The target is an acyl-CoA thioesterase from flowering plants (Mesangiospermae).

Target sequence: MEHKSSSSGKPKAAELDAPLHTIGFEFEDLSAQKVSGNLHLTQKCCQPFKVLHGGVSAMISESLASIGAHIACGYKRVAGIQLSINHLKAAVIGDFIHAEATPLIVGKSIQVWDVRLWKIDPSNSQNRTLIATSRVTLKSNMPVPDNAKDAGDKLKKHAKL

Starting binder: SDADDDLKSDLEYYQKYQGEFDAEALAYQHGIDDEGRFTPTFSISDEGDAFVARIDTYLDGAATPLYTVITRVSKSDDDDLQ

Structure prediction before any mutation:
């Protein structure tokens, strides 16, 4: 199977978010209205007892919201200021996780994003169980430093505004 | 300034959504179907160089909050990096 054909035209996590790439996260939607992706749980995402680490869920939430906020403010600089997360159900090695970030507020200075994580059946993603809910608050529309003017270029290539 | 007013206005909306999230989470954690038993209150104070947004959530009108969230946001754009 050609790996290139399965990821053609979709962003690679390594280009957008190194921590998410490290855990094997794969992006799906990238827009100002929705940022989403999937994670197949392996040992590196889990506590020693093979249960998804709550910190990994928080990292996914922060990263997806930050990417969405970046797109939504026209690729100006954003910075996270608060993350709240509610861990509802456990997930284990071998489970498939779907995450979706959607905006609640896109203000001139503050954005608030809702991020939800589900355990899904990969053969039928409509069969899903909510495992976490979160809110991420970001300061947005900050000036981009001169030495980082191209920081959003790869995201612009793949994102829908 | 206009930028300060915009930030404060955005924080008012933040508090509404965060208060709703906190009430929902607390209701779930306590096994209570009635989110209305959890009542958030909101305030924003101006410290000159920052706004401080405070959310206190009360159960059944108790005298002390069950849960408090305090968020300090600088009015300056330079130092708010994650």
């Amino acid at each position: 199977m050609e790996h290139k054909s399965s990821s053609s035209g979709k962003p690679k996590a390594a280009e957008l978010d190194a921590p998410l790439h490290t855990i094997g996260f794969e992006f799906e939607d990238l827009s100002a209205q929705k940022v989403s992706g999937n994670l197949h749980l392996t040992q590196k995402c889990c506590q020693p007892f093979k249960v998804l680490h709550g910190g990994v869920s928080a990292m996914i939430s922060e990263s997806l919201a930050s990417i969405g906020a970046h797109i939504a403010c026209g690729y100006k600089r954003v910075a996270g200021i608060q993350l709240s997360i509610n861990h509802l159900k456990a997930a284990v090695i071998g489970d498939f996780i779907h995450a979706e970030a959607t905006p609640l507020i896109v203000g001139k200075s503050i954005q608030v994003w809702d991020v939800r994580l589900w355990k899904i059946d990969p053969s039928n993603s409509q069969n899903r169980t909510l495992i976490a809910t979160s809110r991420v608050t970001l300061k947005s529309n900050m000036p981009v430093p001169d030495n980082a003017k191209d920081a959003g270029d790869k995201l612009k290539k793949h994102a829908k505004l | 300034s206009d930028a300060d007013d915009d930030l404060k206005s955005d924080l008012e909306y933040y508090q509404k959504y965060q208060g709703e999230f906190d009430a929902e989470a607390l209701a779930y954690q306590h096994g209570i179907d009635d989110e209305g038993r959890f009542t958030p209150t909101f305030s924003i104070s101006d410290e000159g160089d920052a706004f401080v947004a405070r959310i206190d959530t009360y159960l059944d009108g108790a005298a002390t909050p069950l849960y408090t969230v305090i968020t300090r946001v600088s009015k300056s754009d330079d130092d708010d990096l994650q």

Nothing here was measured: the structures and binding outcomes are all predictions.

## Mutant 1: V69Q

Val69 sat on the binder's third strand, with unknown contacts because the starting design could not be placed reliably on the target. Glutamine left predicted binding about the same. The placement remained uncertain, and the starting design stayed the current lead.

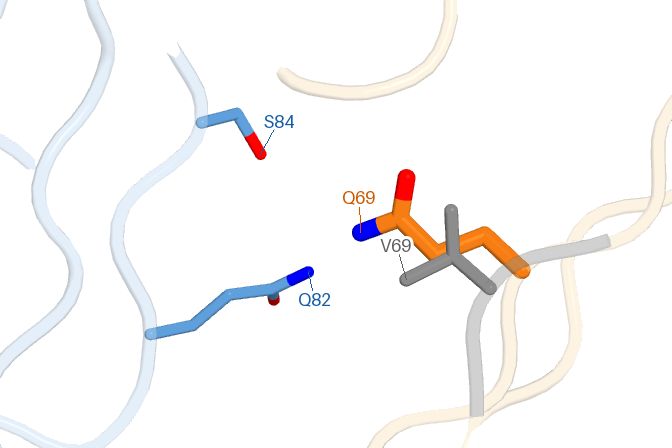
V69Q near target Gln82 and Ser84, with the old side chain gray, the new one orange and target residues blue. Throughout, dashed lines are the polar contacts of just the one model drawn; the description keeps to bonds found in a majority of the models.

## Mutant 2: Y14L

Tyr14, on the binder's first helix, likewise had no assignable partners. Leucine was predicted to diminish binding. No trustworthy complex emerged to explain why, and the substitution was dropped.

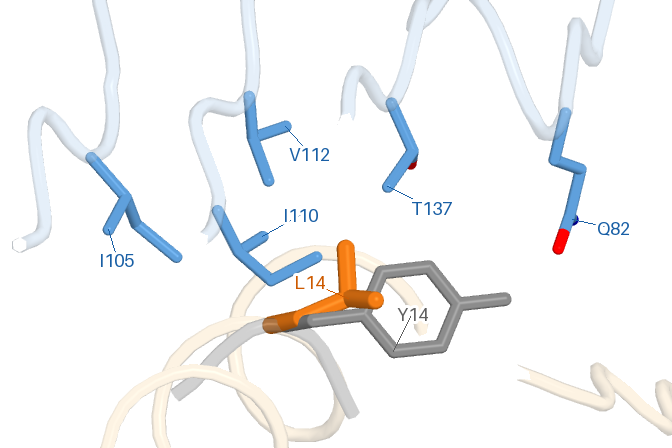
Y14L with target Gln82, Ile105, Ile110, Val112 and Thr137.

## Mutant 3: Y14I

The same tyrosine became isoleucine, a beta-branched hydrophobic residue. This mutant was expected to be a weaker binder than the current lead, and it also lacked a dependable binding mode.

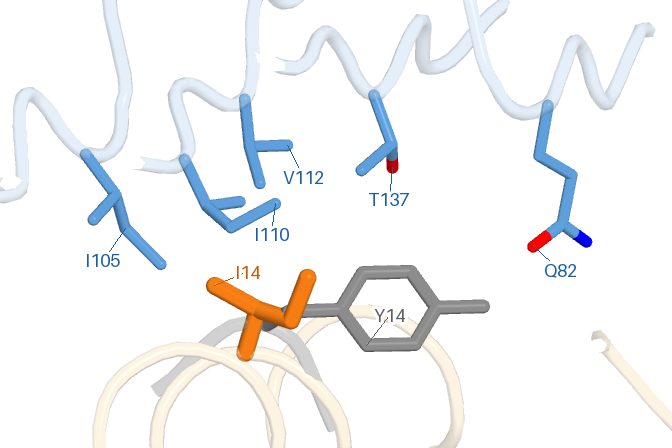
Y14I with target Gln82, Ile105, Ile110, Val112 and Thr137.

## Mutant 4: D78W

Asp78, a binder loop residue with undefined contacts, traded its charge for a large aromatic ring. The result was a predicted loss. With the complex still unresolved, no particular contact could be blamed.

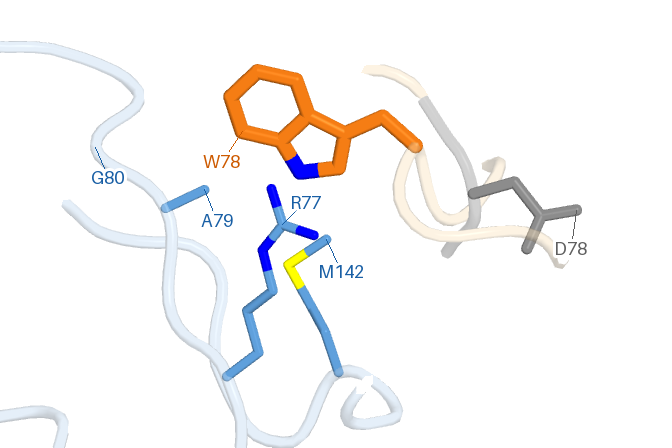
D78W with target Arg77, Ala79, Gly80 and Met142.

## Mutant 5: Y14Q

Binder Tyr14, still without known partners, became glutamine. This was predicted to boost binding, and the mutant became the current lead.

The binder now had a credible position, with Gln14 lying against target Ile110, Val112 and Thr137 and hydrogen bonding to that threonine. Glutamine probably suited this mixed surface because its methylenes can meet hydrophobic side chains while its amide reaches a hydroxyl. Leucine and isoleucine lack a polar tip, and tyrosine carries its own on a bulky, rigid ring.

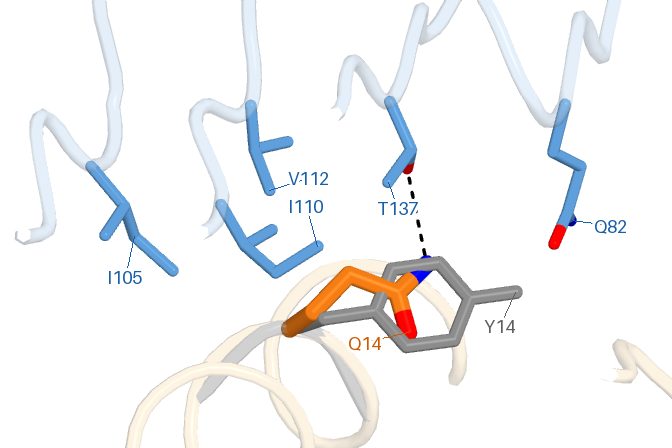
Y14Q with target Gln82, Ile105, Ile110, Val112 and Thr137.

## Mutant 6: Q14Y+D80S

Binder Gln14, which touched target Ile110, Val112 and Thr137, reverted to tyrosine, while loop residue Asp80, salt-bridged to target Lys139, became serine. The modelled interface deteriorated.

Tyr14 hydrogen bonded to target Gln82 and still touched Val112 and Thr137, but gave up the Ile110 contact and the bond to Thr137. Ser80 found no lasting partner, and binder Asp77 left target Met142. Either substitution could have contributed, and neither was kept.

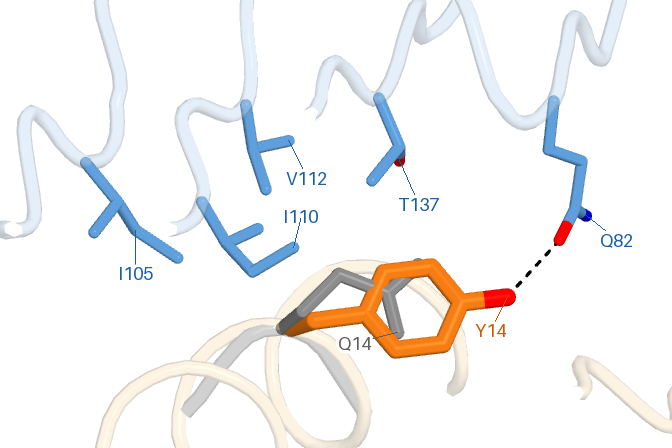
Q14Y with target Gln82, Ile105, Ile110, Val112 and Thr137.

## Mutant 7: T71L

Thr71, on the binder's third strand, hydrogen bonded to target Gln82. Leucine brought a large predicted gain and joined Gln14 in the current lead.

Leu71 rested against target Ile81. Burying these two hydrophobic side chains together apparently outweighed losing both the hydrogen bond and the contact between binder Asp77 and target Met142. Hydrogen bonds often add little when water can satisfy the same groups.

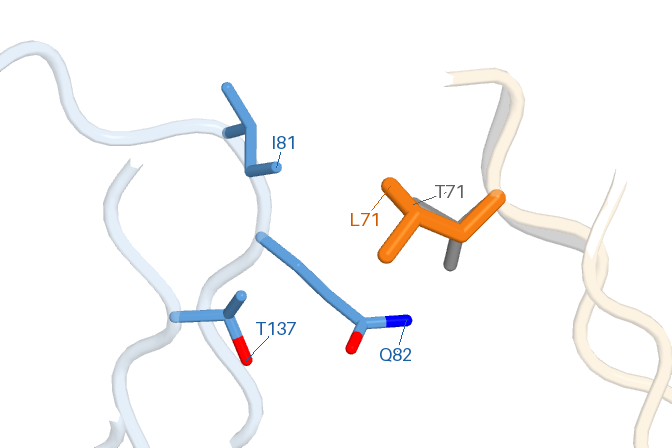
T71L with target Ile81, Gln82 and Thr137.

## Mutant 8: Q82N

The binder's own Gln82, its last residue, had no persistent contact with the target. Shortening it to asparagine was expected to reduce affinity. Asn82 had no regular partner either, so the contacts did not explain the result.

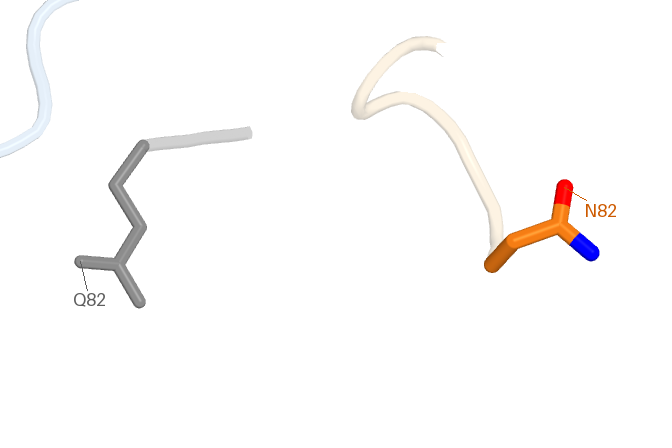
Q82N, with the old binder overlaid on the new pose and no target residue close enough to draw.

## Mutant 9: D10E

Asp10, on the binder's first helix, touched target Gly107 and Ile110 and hydrogen bonded to the backbone of Lys108, Ser109 and Ile110. Glutamate was predicted to diminish binding sharply.

Glu10 kept those interactions and also leaned on target Lys108, but binder Leu7 lost target Ser109, and binder Gln14 lost Ile110. The extra methylene may have pushed the helix away, preserving the local bonds at its neighbors' expense.

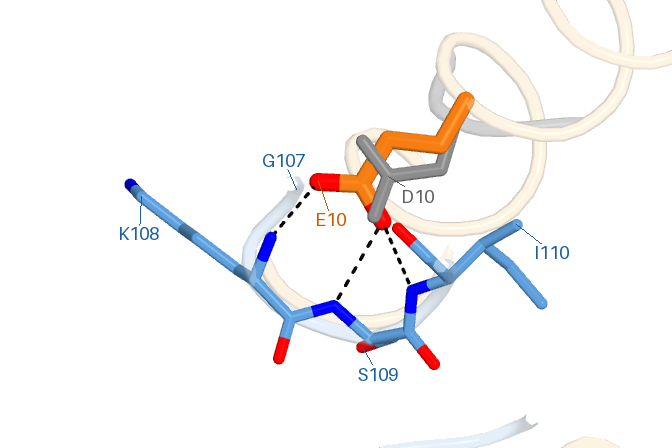
D10E with target Gly107, Lys108, Ser109 and Ile110.

## Mutant 10: L81D

Leu81, in the binder's tail, only grazed target Arg77 and Met142. Predicted binding was essentially unchanged with aspartate, so the current lead stood. Asp81 made no sustained contact, suggesting that the leucine had contributed little.

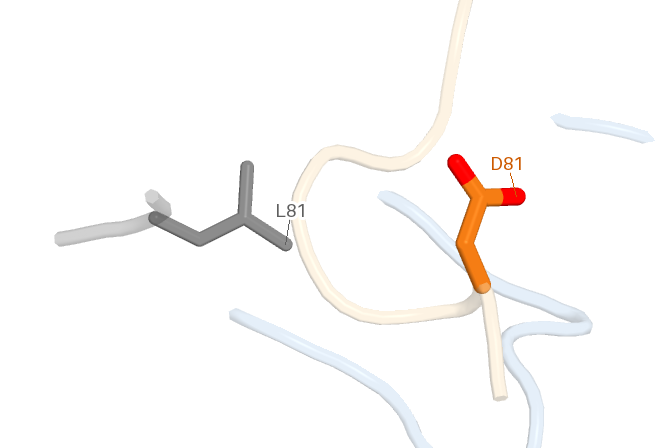
L81D, with the old binder overlaid on the new pose and no target residue close enough to draw.

## Mutant 11: Q14W+Q82N

In the current lead, Gln14 hydrogen bonded to target Gln82 and Thr137 and lay against Ile110, Val112 and Thr137. It became tryptophan, while the binder's unengaged Gln82 became asparagine. The pair was expected to make a much weaker binder.

Trp14 retained target Val112 and Thr137 but lost Ile110 and Gln82, and binder Asn82 touched target Ala79. Binder Leu11 also lost target Ile110, while binder Val73 and Asp77 parted from target Lys139. Since Q82N alone had cost less, the bulky indole probably added to the damage.

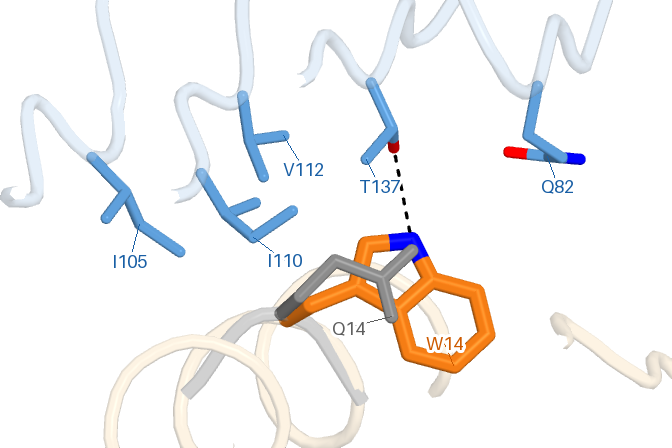
Q14W with target Gln82, Ile105, Ile110, Val112 and Thr137.

## Mutant 12: F21I

Phe21, on the binder's first helix, covered target strand residues Ser84, Ile85, Thr133, Ser134 and Arg135. Isoleucine caused a large predicted loss. The binder could no longer be positioned reliably, perhaps because a short, branched side chain cannot span the strands as a flat ring does.

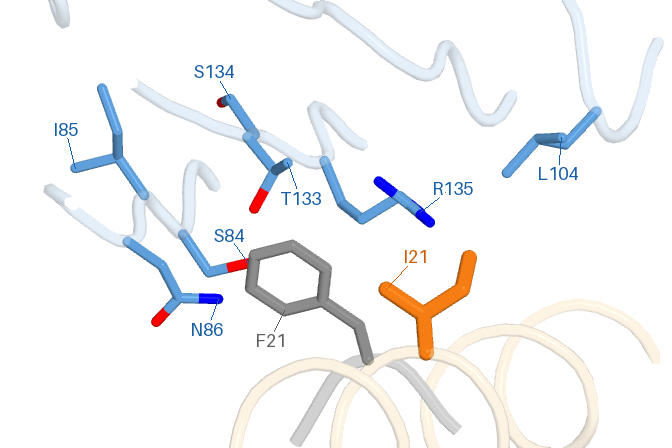
F21I with target Ser84, Ile85, Asn86, Leu104, Thr133, Ser134 and Arg135.

## Mutant 13: L11F

Leu11, on the same binder helix, sat against target Ile110. Phenylalanine was expected to reduce affinity greatly. No convincing complex remained, and the ring may simply have been too large for this spot.

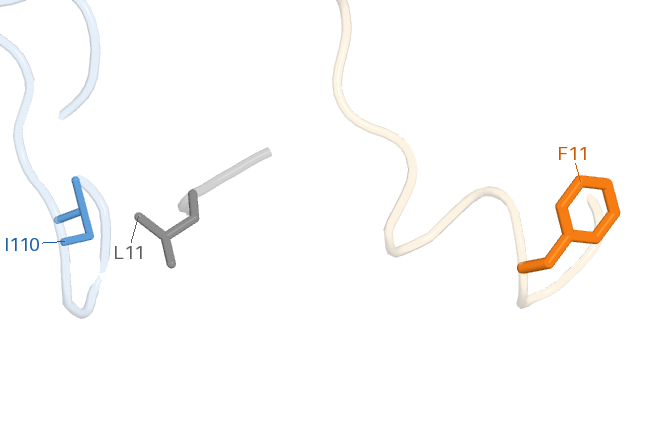
L11F overlaid on the earlier design's pose, beside target Ile110.

## Mutant 14: L71W+V73D

On the binder's third strand, Leu71 contacted target Ile81, and Val73 contacted target Lys139. With tryptophan and aspartate in their places, the modelled interface deteriorated severely.

The binding mode became uncertain, even though aspartate might in principle pair with lysine. Excess bulk at 71 or a charged, poor strand former at 73 could be responsible, but neither was tested alone.

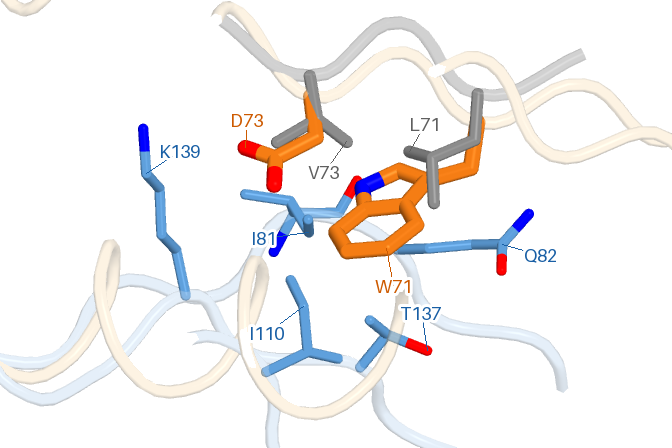
L71W+V73D overlaid on the earlier design's pose, with target Ile81, Gln82, Ile110, Thr137 and Lys139.

## Mutant 15: D10S

Binder Asp10, which gripped the target backbone from Lys108 to Ile110, became serine. A steep predicted loss followed, leaving no reliable placement. Serine probably lacked the reach and charge to hold that backbone. Together with D10E, this suggested that both the carboxylate and its distance from the helix mattered.

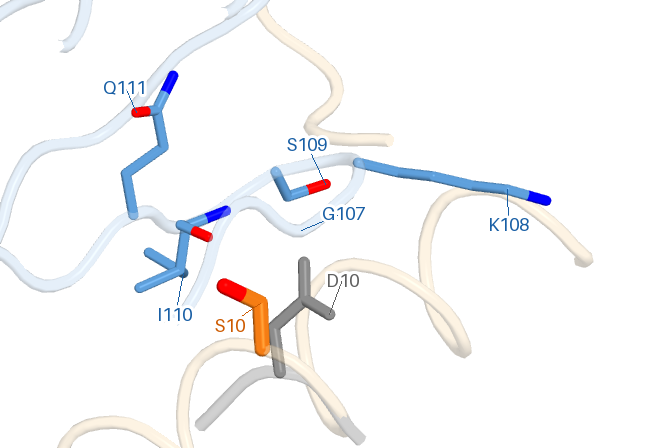
D10S overlaid on the earlier design's pose, with target Gly107 through Gln111.

## Mutant 16: Y13Q+A25S

On the binder's first helix, Tyr13 rested on target Ile105, and Ala25 just brushed target Asn86. With glutamine and serine respectively, the modelled interface improved, and both entered the current lead.

Gln13 kept the Ile105 contact, while Ser25 hydrogen bonded to Asn86. Giving a nearby amide a small polar partner is a plausible explanation, though the substitutions were never separated and neither can take sole credit.

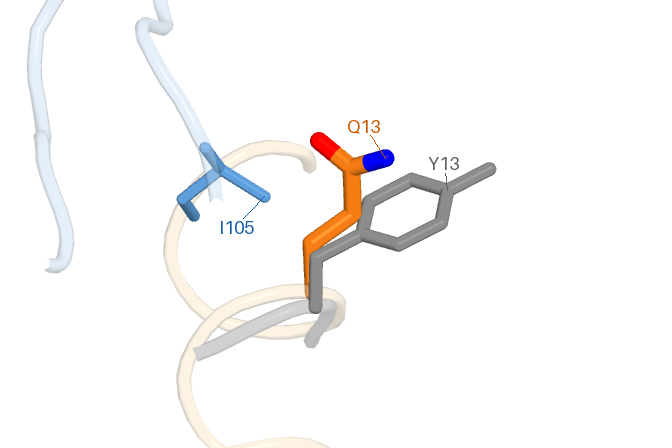
Y13Q beside target Ile105.

## Mutant 17: F21K

Binder Phe21, now lying across target Ser84, Thr133, Ser134 and Arg135, became lysine. The mutant was expected to be a far weaker binder.

Lys21 still touched Ser84, Ser134 and Arg135, and it hydrogen bonded to the backbone and side chain of Thr133. As with isoleucine, the missing ring was the likely problem, and a positive charge beside target Arg135 may have compounded it.

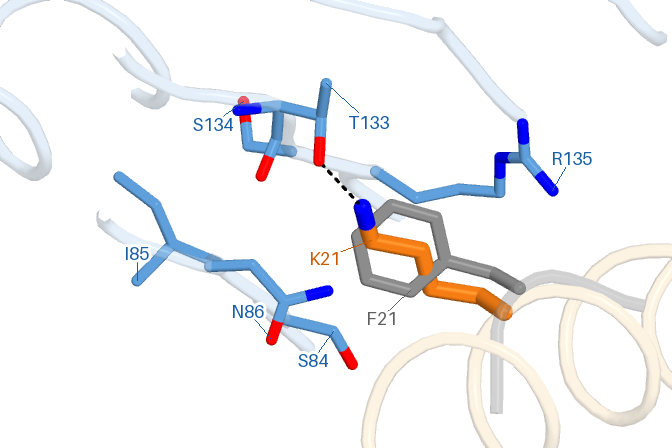
F21K with target Ser84, Ile85, Asn86, Thr133, Ser134 and Arg135.

## Mutant 18: S76D

Binder loop residue Ser76 hydrogen bonded through its backbone to target Lys139. Aspartate made no appreciable difference to predicted affinity and was not kept. The same bond persisted, presumably because it did not depend on the side chain.

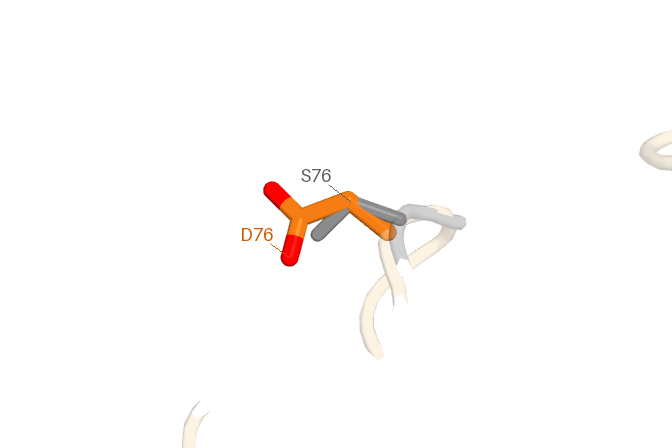
S76D, with no target residue close enough to draw.

## The resulting design

The best design was mutant 16, carrying Y13Q+Y14Q+A25S+T71L relative to the start. It had a confidently modelled interface and was expected to be a far stronger binder than the starting design.

Final binder: SDADDDLKSDLEQQQKYQGEFDAESLAYQHGIDDEGRFTPTFSISDEGDAFVARIDTYLDGAATPLYTVILRVSKSDDDDLQ

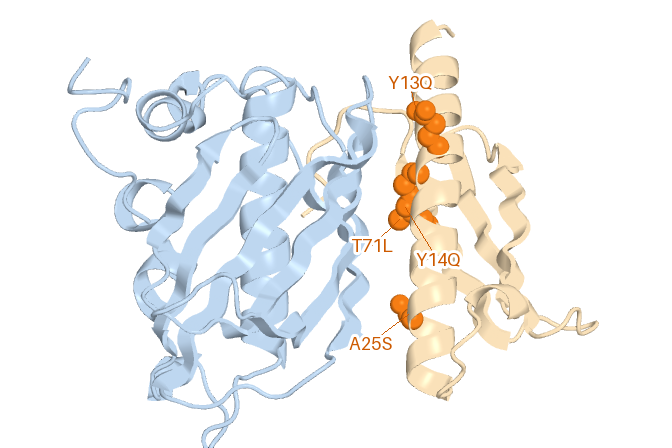
The final complex, with the target pale blue, the binder pale orange and side chains that differ from the start as orange spheres.

## What this target wants

The predictions favored a binder helix laid along the target's strands, with three especially sensitive positions. Asp10 supplied a short carboxylate for the target backbone at Lys108 to Ile110. Gln14 offered a slim side chain for target Ile110 and Val112, with an amide for Gln82 and Thr137. Phe21 spread a flat ring between target Ser84 and Arg135. Leucine was preferred to phenylalanine at binder position 11, and Gln13 and Ser25 were favored as a pair.

On the binder's third strand, the models favored hydrophobic Leu71 against target Ile81, while binder Val73 and the backbones of Ser74 and loop residue Ser76 engaged target Lys139. The final model also paired binder Asp6 and Asp79 with target Lys108 and Arg77, respectively, and set binder Tyr17 against target Leu104 and Ile105 and binder Tyr28 against target Leu88, although those positions were never varied.

The predictions argued against lengthening or shortening binder Asp10, placing aromatic or purely aliphatic residues at 14, removing the ring at 21, or combining Trp71 with Asp73. In the binder's tail, aspartate was tolerated at 76 and 81, whereas Trp78 and Asn82 were disfavored for unclear reasons. Overall, side chains of the right size and shape appeared to matter more for predicted binding than extra hydrogen bonds.